# Designing a minibinder against RaiA

Our target is the ribosome-associated translation inhibitor RaiA from a Micrarchaeota archaeon.

Target sequence: MAIMVWNRILGLFKRARTPKIVVSGLKHDAKLFQESIQEKAEAFAGKASKVLDEVDNVTIHAKISGLGKTEKFELFGLLSARNASFRAKATGRKLNFVLKDLFDELLAEARKHKNKLVNGKKRGSEFLLEGEEE

Starting binder: SLSPEQEAEVRKIKEEIVELAERFAAAPNKGATGNIEDKAELKELMVRIAEVKGKPSEEDYFKAQQFLNEAWVARQEKDEELYEEAREDFLN

Structure prediction before any mutation:
């Protein structure tokens, strides 16, 4: 009784909130990178919410190495939804490209997961498959 | 606001979350892995923390998710200092 009540209460609180964005791993003097990552992750979370039910957070750990023109970005992303999480890593020399690669990989994993759920549930059935009419 | 007994019980539950995070970090990186099982276990541990505290905490949940990610990063990068810092921040 108590566990089921608490789980329903926690679920209600999560439904009422936008996804949480967490950015870690950057030193204090990298604030502009943190703000850029935060902004792009917020947009990504909105897009991911159209693919997955109840996205609750996007968590990114960022490492910057190298000096000046040899900067290297390594981003590690966790896309967390109600019943599934997806992880990806992307590296490169230009932050905007690395972010795009990271988010594309996370979305690809999320879409594969969604497709498995739909196909798995309807594999033994003659019922209408929504995506096949197009 | 928590008694010493309540704080000790929360810490014991957080140590179970540390063990979960280590399994999460060791899991394969491809596909929607066993994360469904890990999320069910994490949710149960978060409910147990909420029962000790008398209320649910979204902050506790997001801190646990951050720690799971940092444990994974530390394993990927073989960065023991990152792991120990993340673990200490989570437990304290």
């Amino acid at each position: 009784m108590a566990i089921m009540v608490w789980n329903r209460i926690l679920g209600l609180f999560k439904r009422a909130r936008t996804p949480k964005i967490v950015v870690s791993g950057l030193k204090h003097d990298a604030k502009l990178f943190q703000e850029s990552i935060q902004e792009k992750a917020e947009a990504f979370a909105g897009k991911a919410s159209k693919v997955l039910d109840e996205v609750d957070n996007v968590t990114i750990h960022a490492k910057i190495s190298g000096l000046g023109k040899t900067e290297k970005f390594e981003l590690f992303g966790l896309l967390s939804a109600r019943n599934a999480s997806f992880r990806a890593k992307a590296t490169g020399r230009k932050l905007n490209f690395v972010l795009k690669d990271l988010f594309d990989e996370l979305l690809a994993e999320a879409r594969k997961h969604k497709n498995k759920l739909v196909n798995g549930k309807k594999r033994g059935s003659e019922f209408l498959l929504e995506g096949e009419e197009e | 606001s928590l008694s010493p007994e309540q704080e000790a019980e929360v810490r014991k539950i957080k140590e179970e979350i540390v063990e979960l995070a280590e399994r999460f970090a060791a899991a394969p990186n491809k596909g929607a892995t066993g994360n469904i099982e890990d999320k069910a276990e994490l949710k149960e541990l978060m409910v147990r923390i909420a029962e000790v505290k008398g209320k649910p905490s979204e902050e506790d949940y997001f801190k646990a998710q951050q720690f799971l990610n940092e444990a994974w990063v530390a394993r990927q990068e073989k960065d023991e200092e990152l792991y120990e810092e993340a673990r200490e921040d989570f437990l304290n």

Every structure and binding outcome here is a computational estimate, and none has been measured.

## 1. N69Q and E77V

We begin in the binder's third helix. Asn69 rests against target Thr59 and Leu78, while Glu77 forms salt bridges with target Lys63 and Lys89 and lies on Phe76. The pair N69Q and E77V is worth a look, because it is predicted to impair binding.

Gln69 adds a hydrogen bond to the Thr59 backbone, but Val77 keeps only the Phe76 contact, and the binder shifts. The lost salt bridges may matter, though we cannot separate the two mutations.

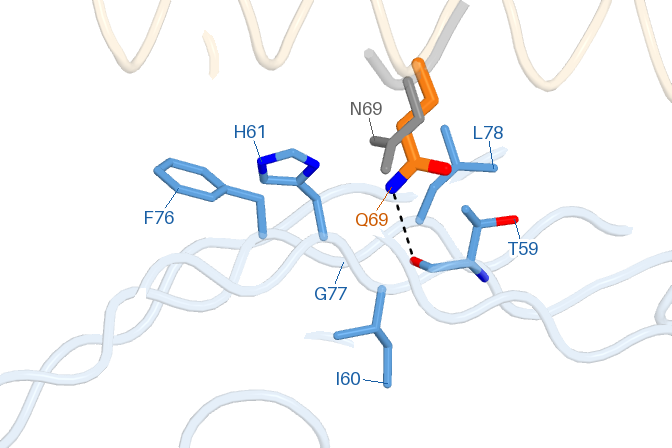
N69Q near target Thr59 and Leu78, with the old side chain gray, the new one orange and target residues blue. Throughout, dashed lines are the polar contacts of just the one model drawn; the text follows the consensus of the predictions, so the two can differ.

## 2. E70L

Binder Glu70, on the same helix, hydrogen-bonds to target Ser24. Following E70L, the modelled complex shows essentially unchanged binding.

Leucine only grazes target His61, and the binder repositions. The hydrogen bond seems dispensable, but we keep the starting sequence.

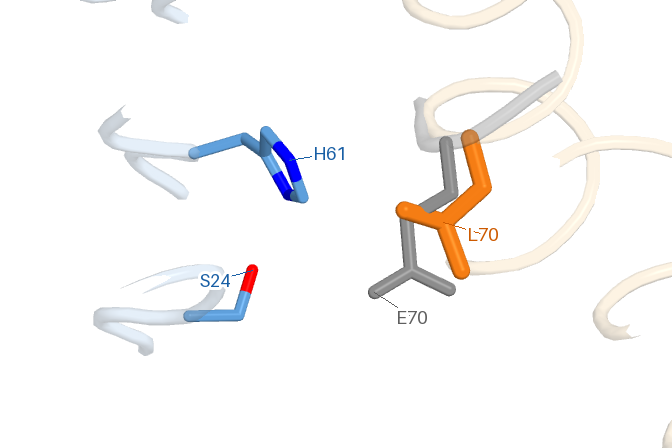
E70L beside target Ser24 and His61.

## 3. N29D and N35H

In the loop after the binder's first helix, Asn29 brushes target Arg87 and Asn35 brushes Ser85. We make two mutations, N29D and N35H, and the predicted outcome is an improvement.

Asp29 forms a salt bridge with Arg87. His35 lies against that arginine and makes a backbone-to-backbone hydrogen bond with Ser85. Together they plausibly secure the loop to the target strand, and both enter the parent sequence.

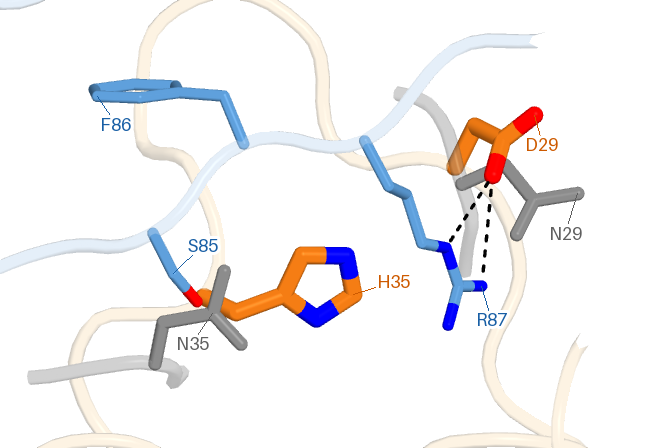
N29D and N35H beside target Ser85, Phe86 and Arg87.

## 4. F24K

Phe24, in the binder's first helix, lies against target Arg87 and hydrogen-bonds to it through the backbone. We would expect the F24K variant to bind more weakly than the parent sequence.

Lysine finds no lasting contact, and binder Ala27 also loses its bond to Arg87. A flexible, positive side chain is probably a poor substitute for a ring beside an arginine.

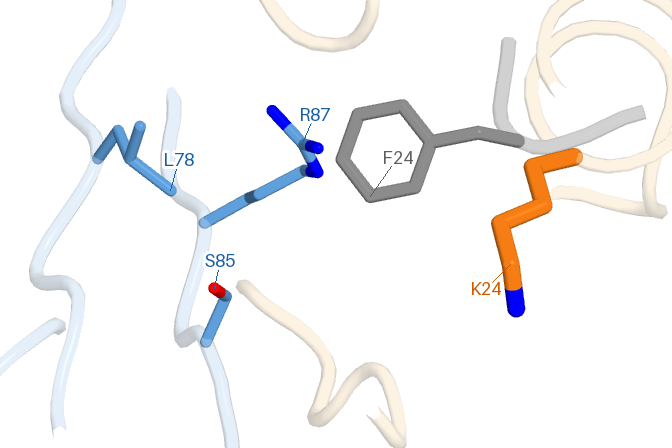
F24K near target Leu78, Ser85 and Arg87.

## 5. H35D

Binder His35 contacts target Arg87 and bonds to the Ser85 backbone. H35D deserves a look, since the prediction is weaker binding.

Aspartate keeps the backbone bond and gains a salt bridge to Arg87, but binder Ala27 loses its bond to that arginine. With Asp29 already there, another carboxylate may be less useful than the histidine ring.

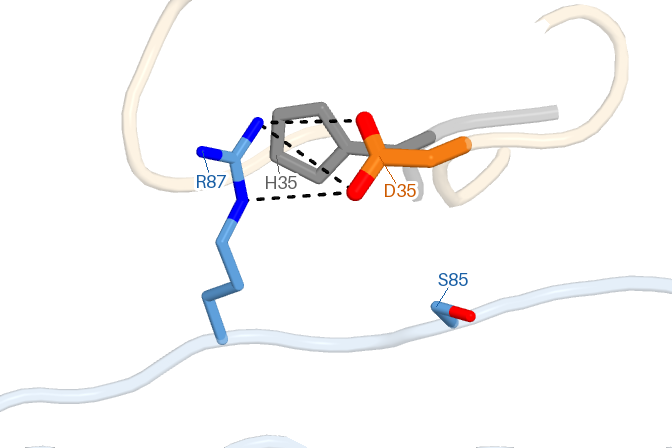
H35D beside target Ser85 and Arg87.

## 6. Q66M

Gln66, in the binder's third helix, sits against target Val22. Following Q66M, predicted binding is severely impaired.

The model cannot place this variant reliably, so we have no new contacts to interpret. Methionine cannot replace the amide's hydrogen bonding, which is one possible explanation.

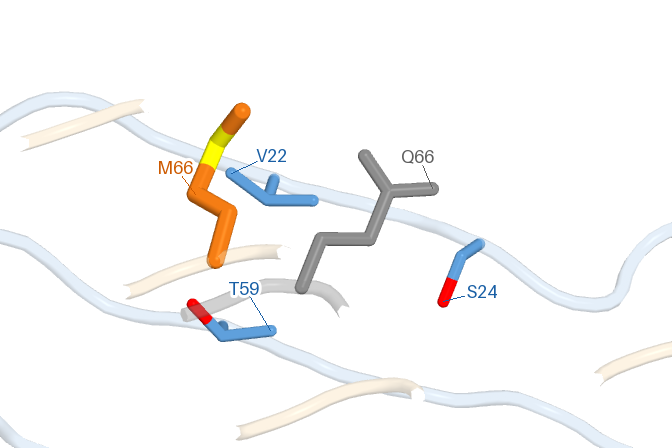
Q66M near target Val22, Ser24 and Thr59.

## 7. F24Y

We return to binder Phe24, with its packing and backbone bond to target Arg87. The mutation is F24Y, and the computed result is better binding.

Tyrosine preserves both interactions, with no new partner to explain the gain. Elsewhere, binder Glu59 pairs with target Lys20, binder Gln66 bonds to target Thr59, and binder Tyr61 leaves target Asp56. Set beside lysine, this suggests that an aromatic ring suits position 24. We carry Tyr24 forward.

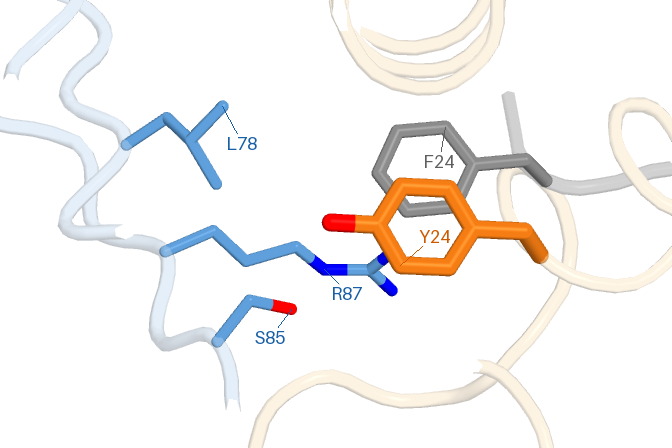
F24Y near target Leu78, Ser85 and Arg87.

## 8. E51I

Glu51, in the binder's second helix, has no persistent contact with the target. One would expect the E51I variant to bind less tightly than the parent sequence.

Isoleucine makes no lasting contact either, yet the salt bridges from binder Asp29 to target Arg87 and from binder Glu59 to target Lys20 disappear. The effect looks indirect, and its cause is unclear.

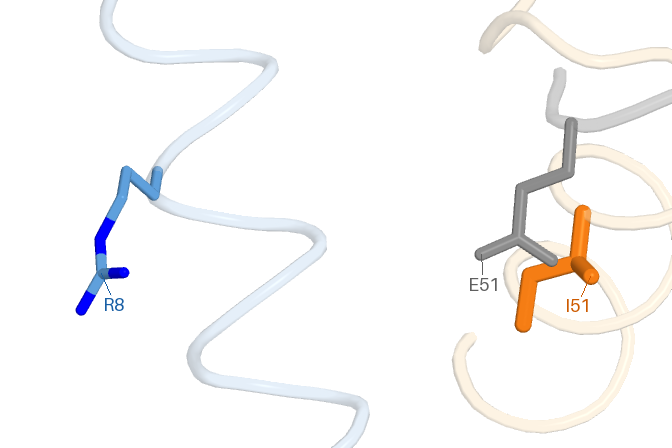
E51I near target Arg8.

## 9. Y61W

Tyr61, in the binder's third helix, now rests on target Phe13. Y61W is worth examining, because it sharply weakens predicted binding.

Tryptophan keeps Phe13 and hydrogen-bonds to target Asp56, and further hydrogen bonds appear elsewhere. These contacts do not explain the decline, although the larger ring may be hard to accommodate.

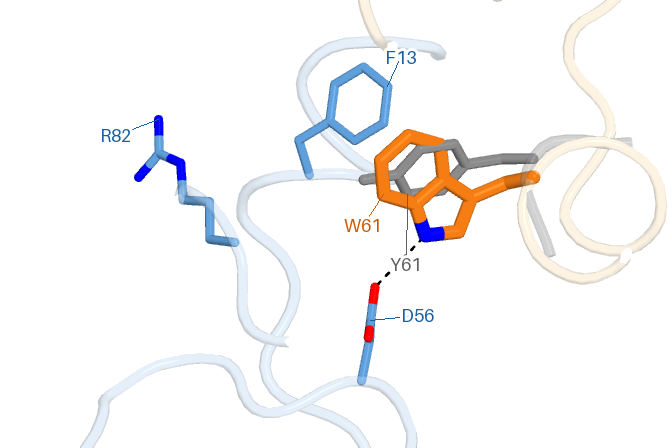
Y61W among target Phe13, Asp56 and Arg82.

## 10. I36T

Ile36, at the start of the binder's second helix, leans on target His113. Following I36T, the complex shows improved binding in the prediction.

Threonine sits against target Ala84, and binder Lys39 gains a hydrogen bond to Ser85, although binder Glu59 loses its salt bridge. A smaller, polar side chain may let this end of the helix settle against the target strand. Thr36 joins the parent sequence.

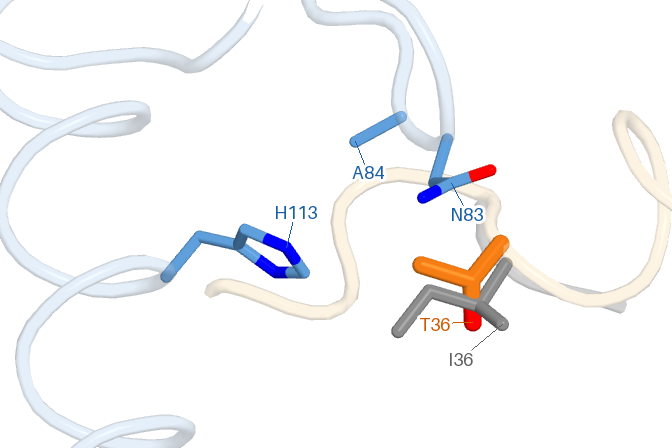
I36T beside target Asn83, Ala84 and His113.

## 11. H35Y

In this parent sequence, binder His35 only lightly contacts target Ser85 and Arg87. We make H35Y, and the predicted outcome is a decline.

Tyrosine lies on Arg87 and hydrogen-bonds to it, but binder Asp29 no longer packs there, and binder Gln66 loses its bond to target Thr59. The new contact may come at the expense of existing ones.

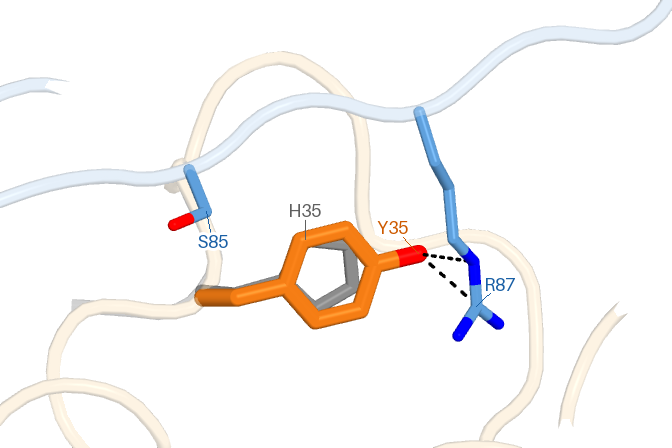
H35Y beside target Ser85 and Arg87.

## 12. E77Q

Binder Glu77 pairs with target Lys63 and rests on Phe76, close to the like-charged Glu74. We would expect the E77Q variant to bind about as tightly as the parent sequence.

Glutamine retains only the Phe76 contact. Losing an attraction and a repulsion together may roughly cancel, which also cautions against blaming the first variant's decline on charge alone. We keep Glu77.

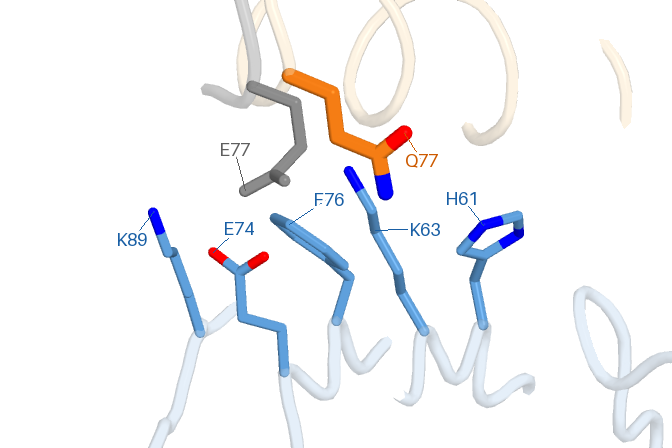
E77Q near target Lys63, Glu74 and Phe76.

## 13. A25N

Ala25, in the binder's first helix, just reaches target Arg87. A25N merits a look, as it lowers predicted binding.

Asparagine gets no better grip, and contacts rearrange elsewhere, with binder Lys39 losing target Ser85 and binder Val47 losing Trp6. Asparagine favors helices less than alanine does, which may contribute.

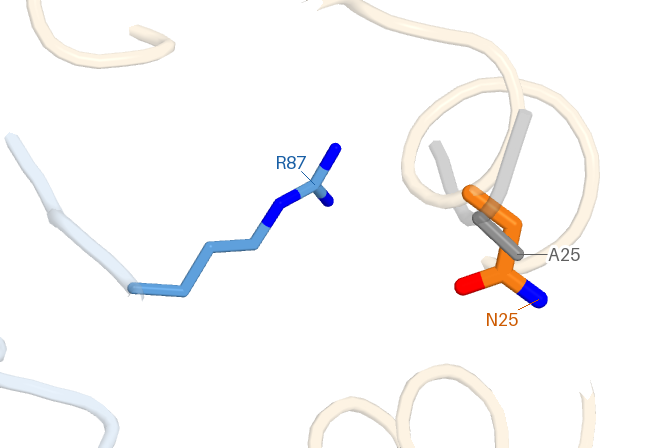
A25N beside target Arg87.

## 14. H35L

We come back to binder His35 and its light contact with target Ser85 and Arg87. Following H35L, the modelled complex shows impaired binding.

Leucine packs along Ser85, Phe86 and Arg87, but binder Asp29 loses its salt bridge and binder Gly34 its backbone bond to Ser85. Each replacement for histidine has cost a neighboring residue a contact with Arg87, so histidine may simply fit this loop best.

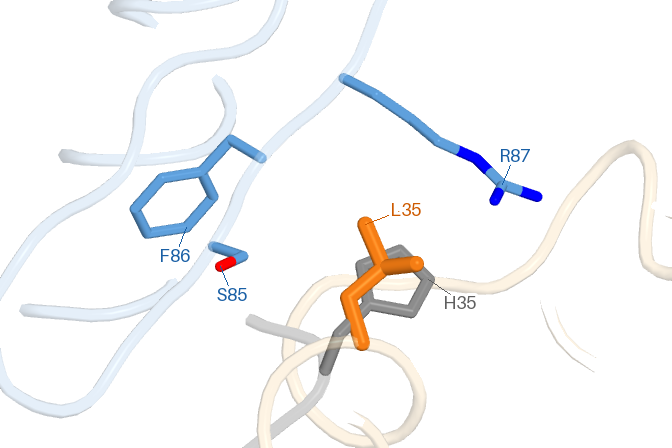
H35L beside target Ser85, Phe86 and Arg87.

## 15. G34Y

Gly34, in the same binder loop, makes a backbone-to-backbone hydrogen bond with target Ser85. The mutation is G34Y, and the outcome is a large drop in predicted binding.

Tyrosine reaches target Ala84, Phe86 and His113. However, the Ser85 bond passes to binder His35, and Asp29 stops packing on Arg87. Glycine probably permits a close approach or a backbone shape that a bulky residue cannot.

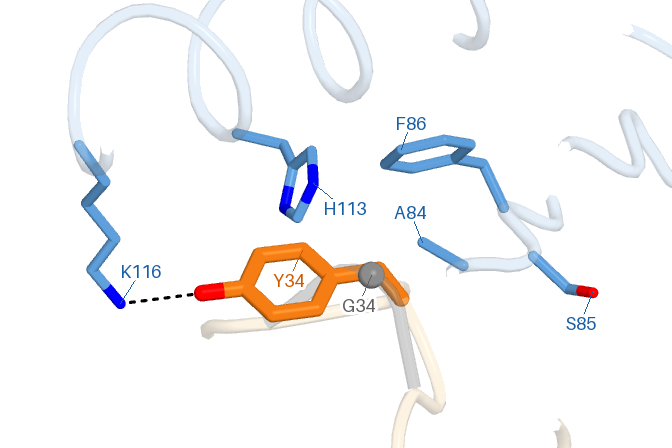
G34Y among target Ala84, Ser85, Phe86 and His113.

## 16. Q66M

In the current parent sequence, binder Gln66 both packs against and hydrogen-bonds to target Thr59. Here one would expect the Q66M variant to bind far more weakly.

Methionine merely skims target Val22, the binder shifts, and the distant Ala27 and Asp29 lose their hold on target Arg87. With a steep decline in both backgrounds, glutamine seems to help position the binder on the target's sheet.

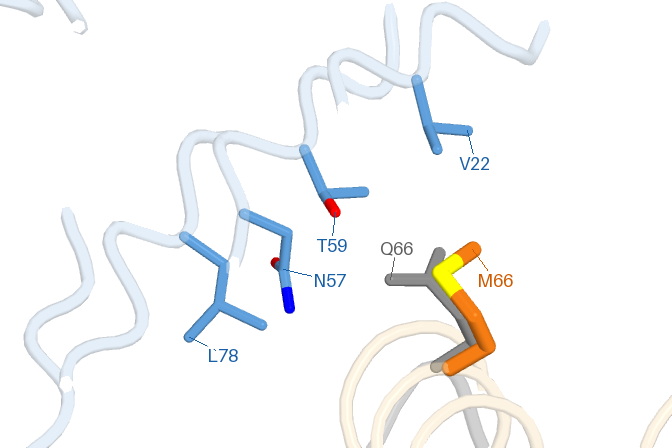
Q66M near target Val22, Asn57, Thr59 and Leu78.

## What this target wants

The best design is the tenth variant, carrying F24Y, N29D, N35H and I36T. It has a confidently modelled interface and far better predicted binding than the start.

Final binder: SLSPEQEAEVRKIKEEIVELAERYAAAPDKGATGHTEDKAELKELMVRIAEVKGKPSEEDYFKAQQFLNEAWVARQEKDEELYEEAREDFLN

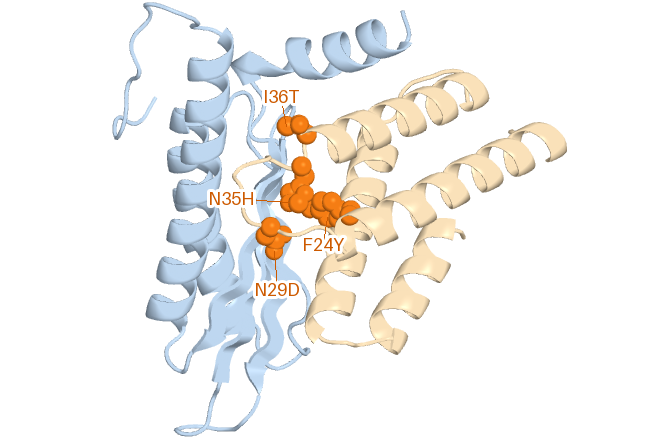
The final complex, with the target pale blue, the binder pale orange and the side chains that differ from the start as orange spheres.

The predictions favor surrounding target Arg87 with an aromatic ring at binder position 24, preferably tyrosine, an aspartate at 29 and a backbone bond from Ala27. Along the neighboring stretch of target Ala84 and Ser85, they favor glycine at 34, histidine at 35 and a small, polar threonine at 36.

On the third helix, they favor the amide of Gln66 against target Thr59, and tyrosine over tryptophan at 61. Untested positions also carry the modelled interface. Binder Lys39 and Lys43 hydrogen-bond around the target's Arg82 loop, Glu58 pairs with target Arg17, and Phe62, Trp72 and Val73 lay nonpolar surface on the sheet. Position 70 tolerates leucine, and 77 tolerates glutamine.

The predictions argue against lysine at 24, asparagine at 25, isoleucine at 51, methionine at 66 and extra bulk at 34 or 61. Above all, they disfavor new contacts that disturb the existing arrangement around target Ser85 and Arg87.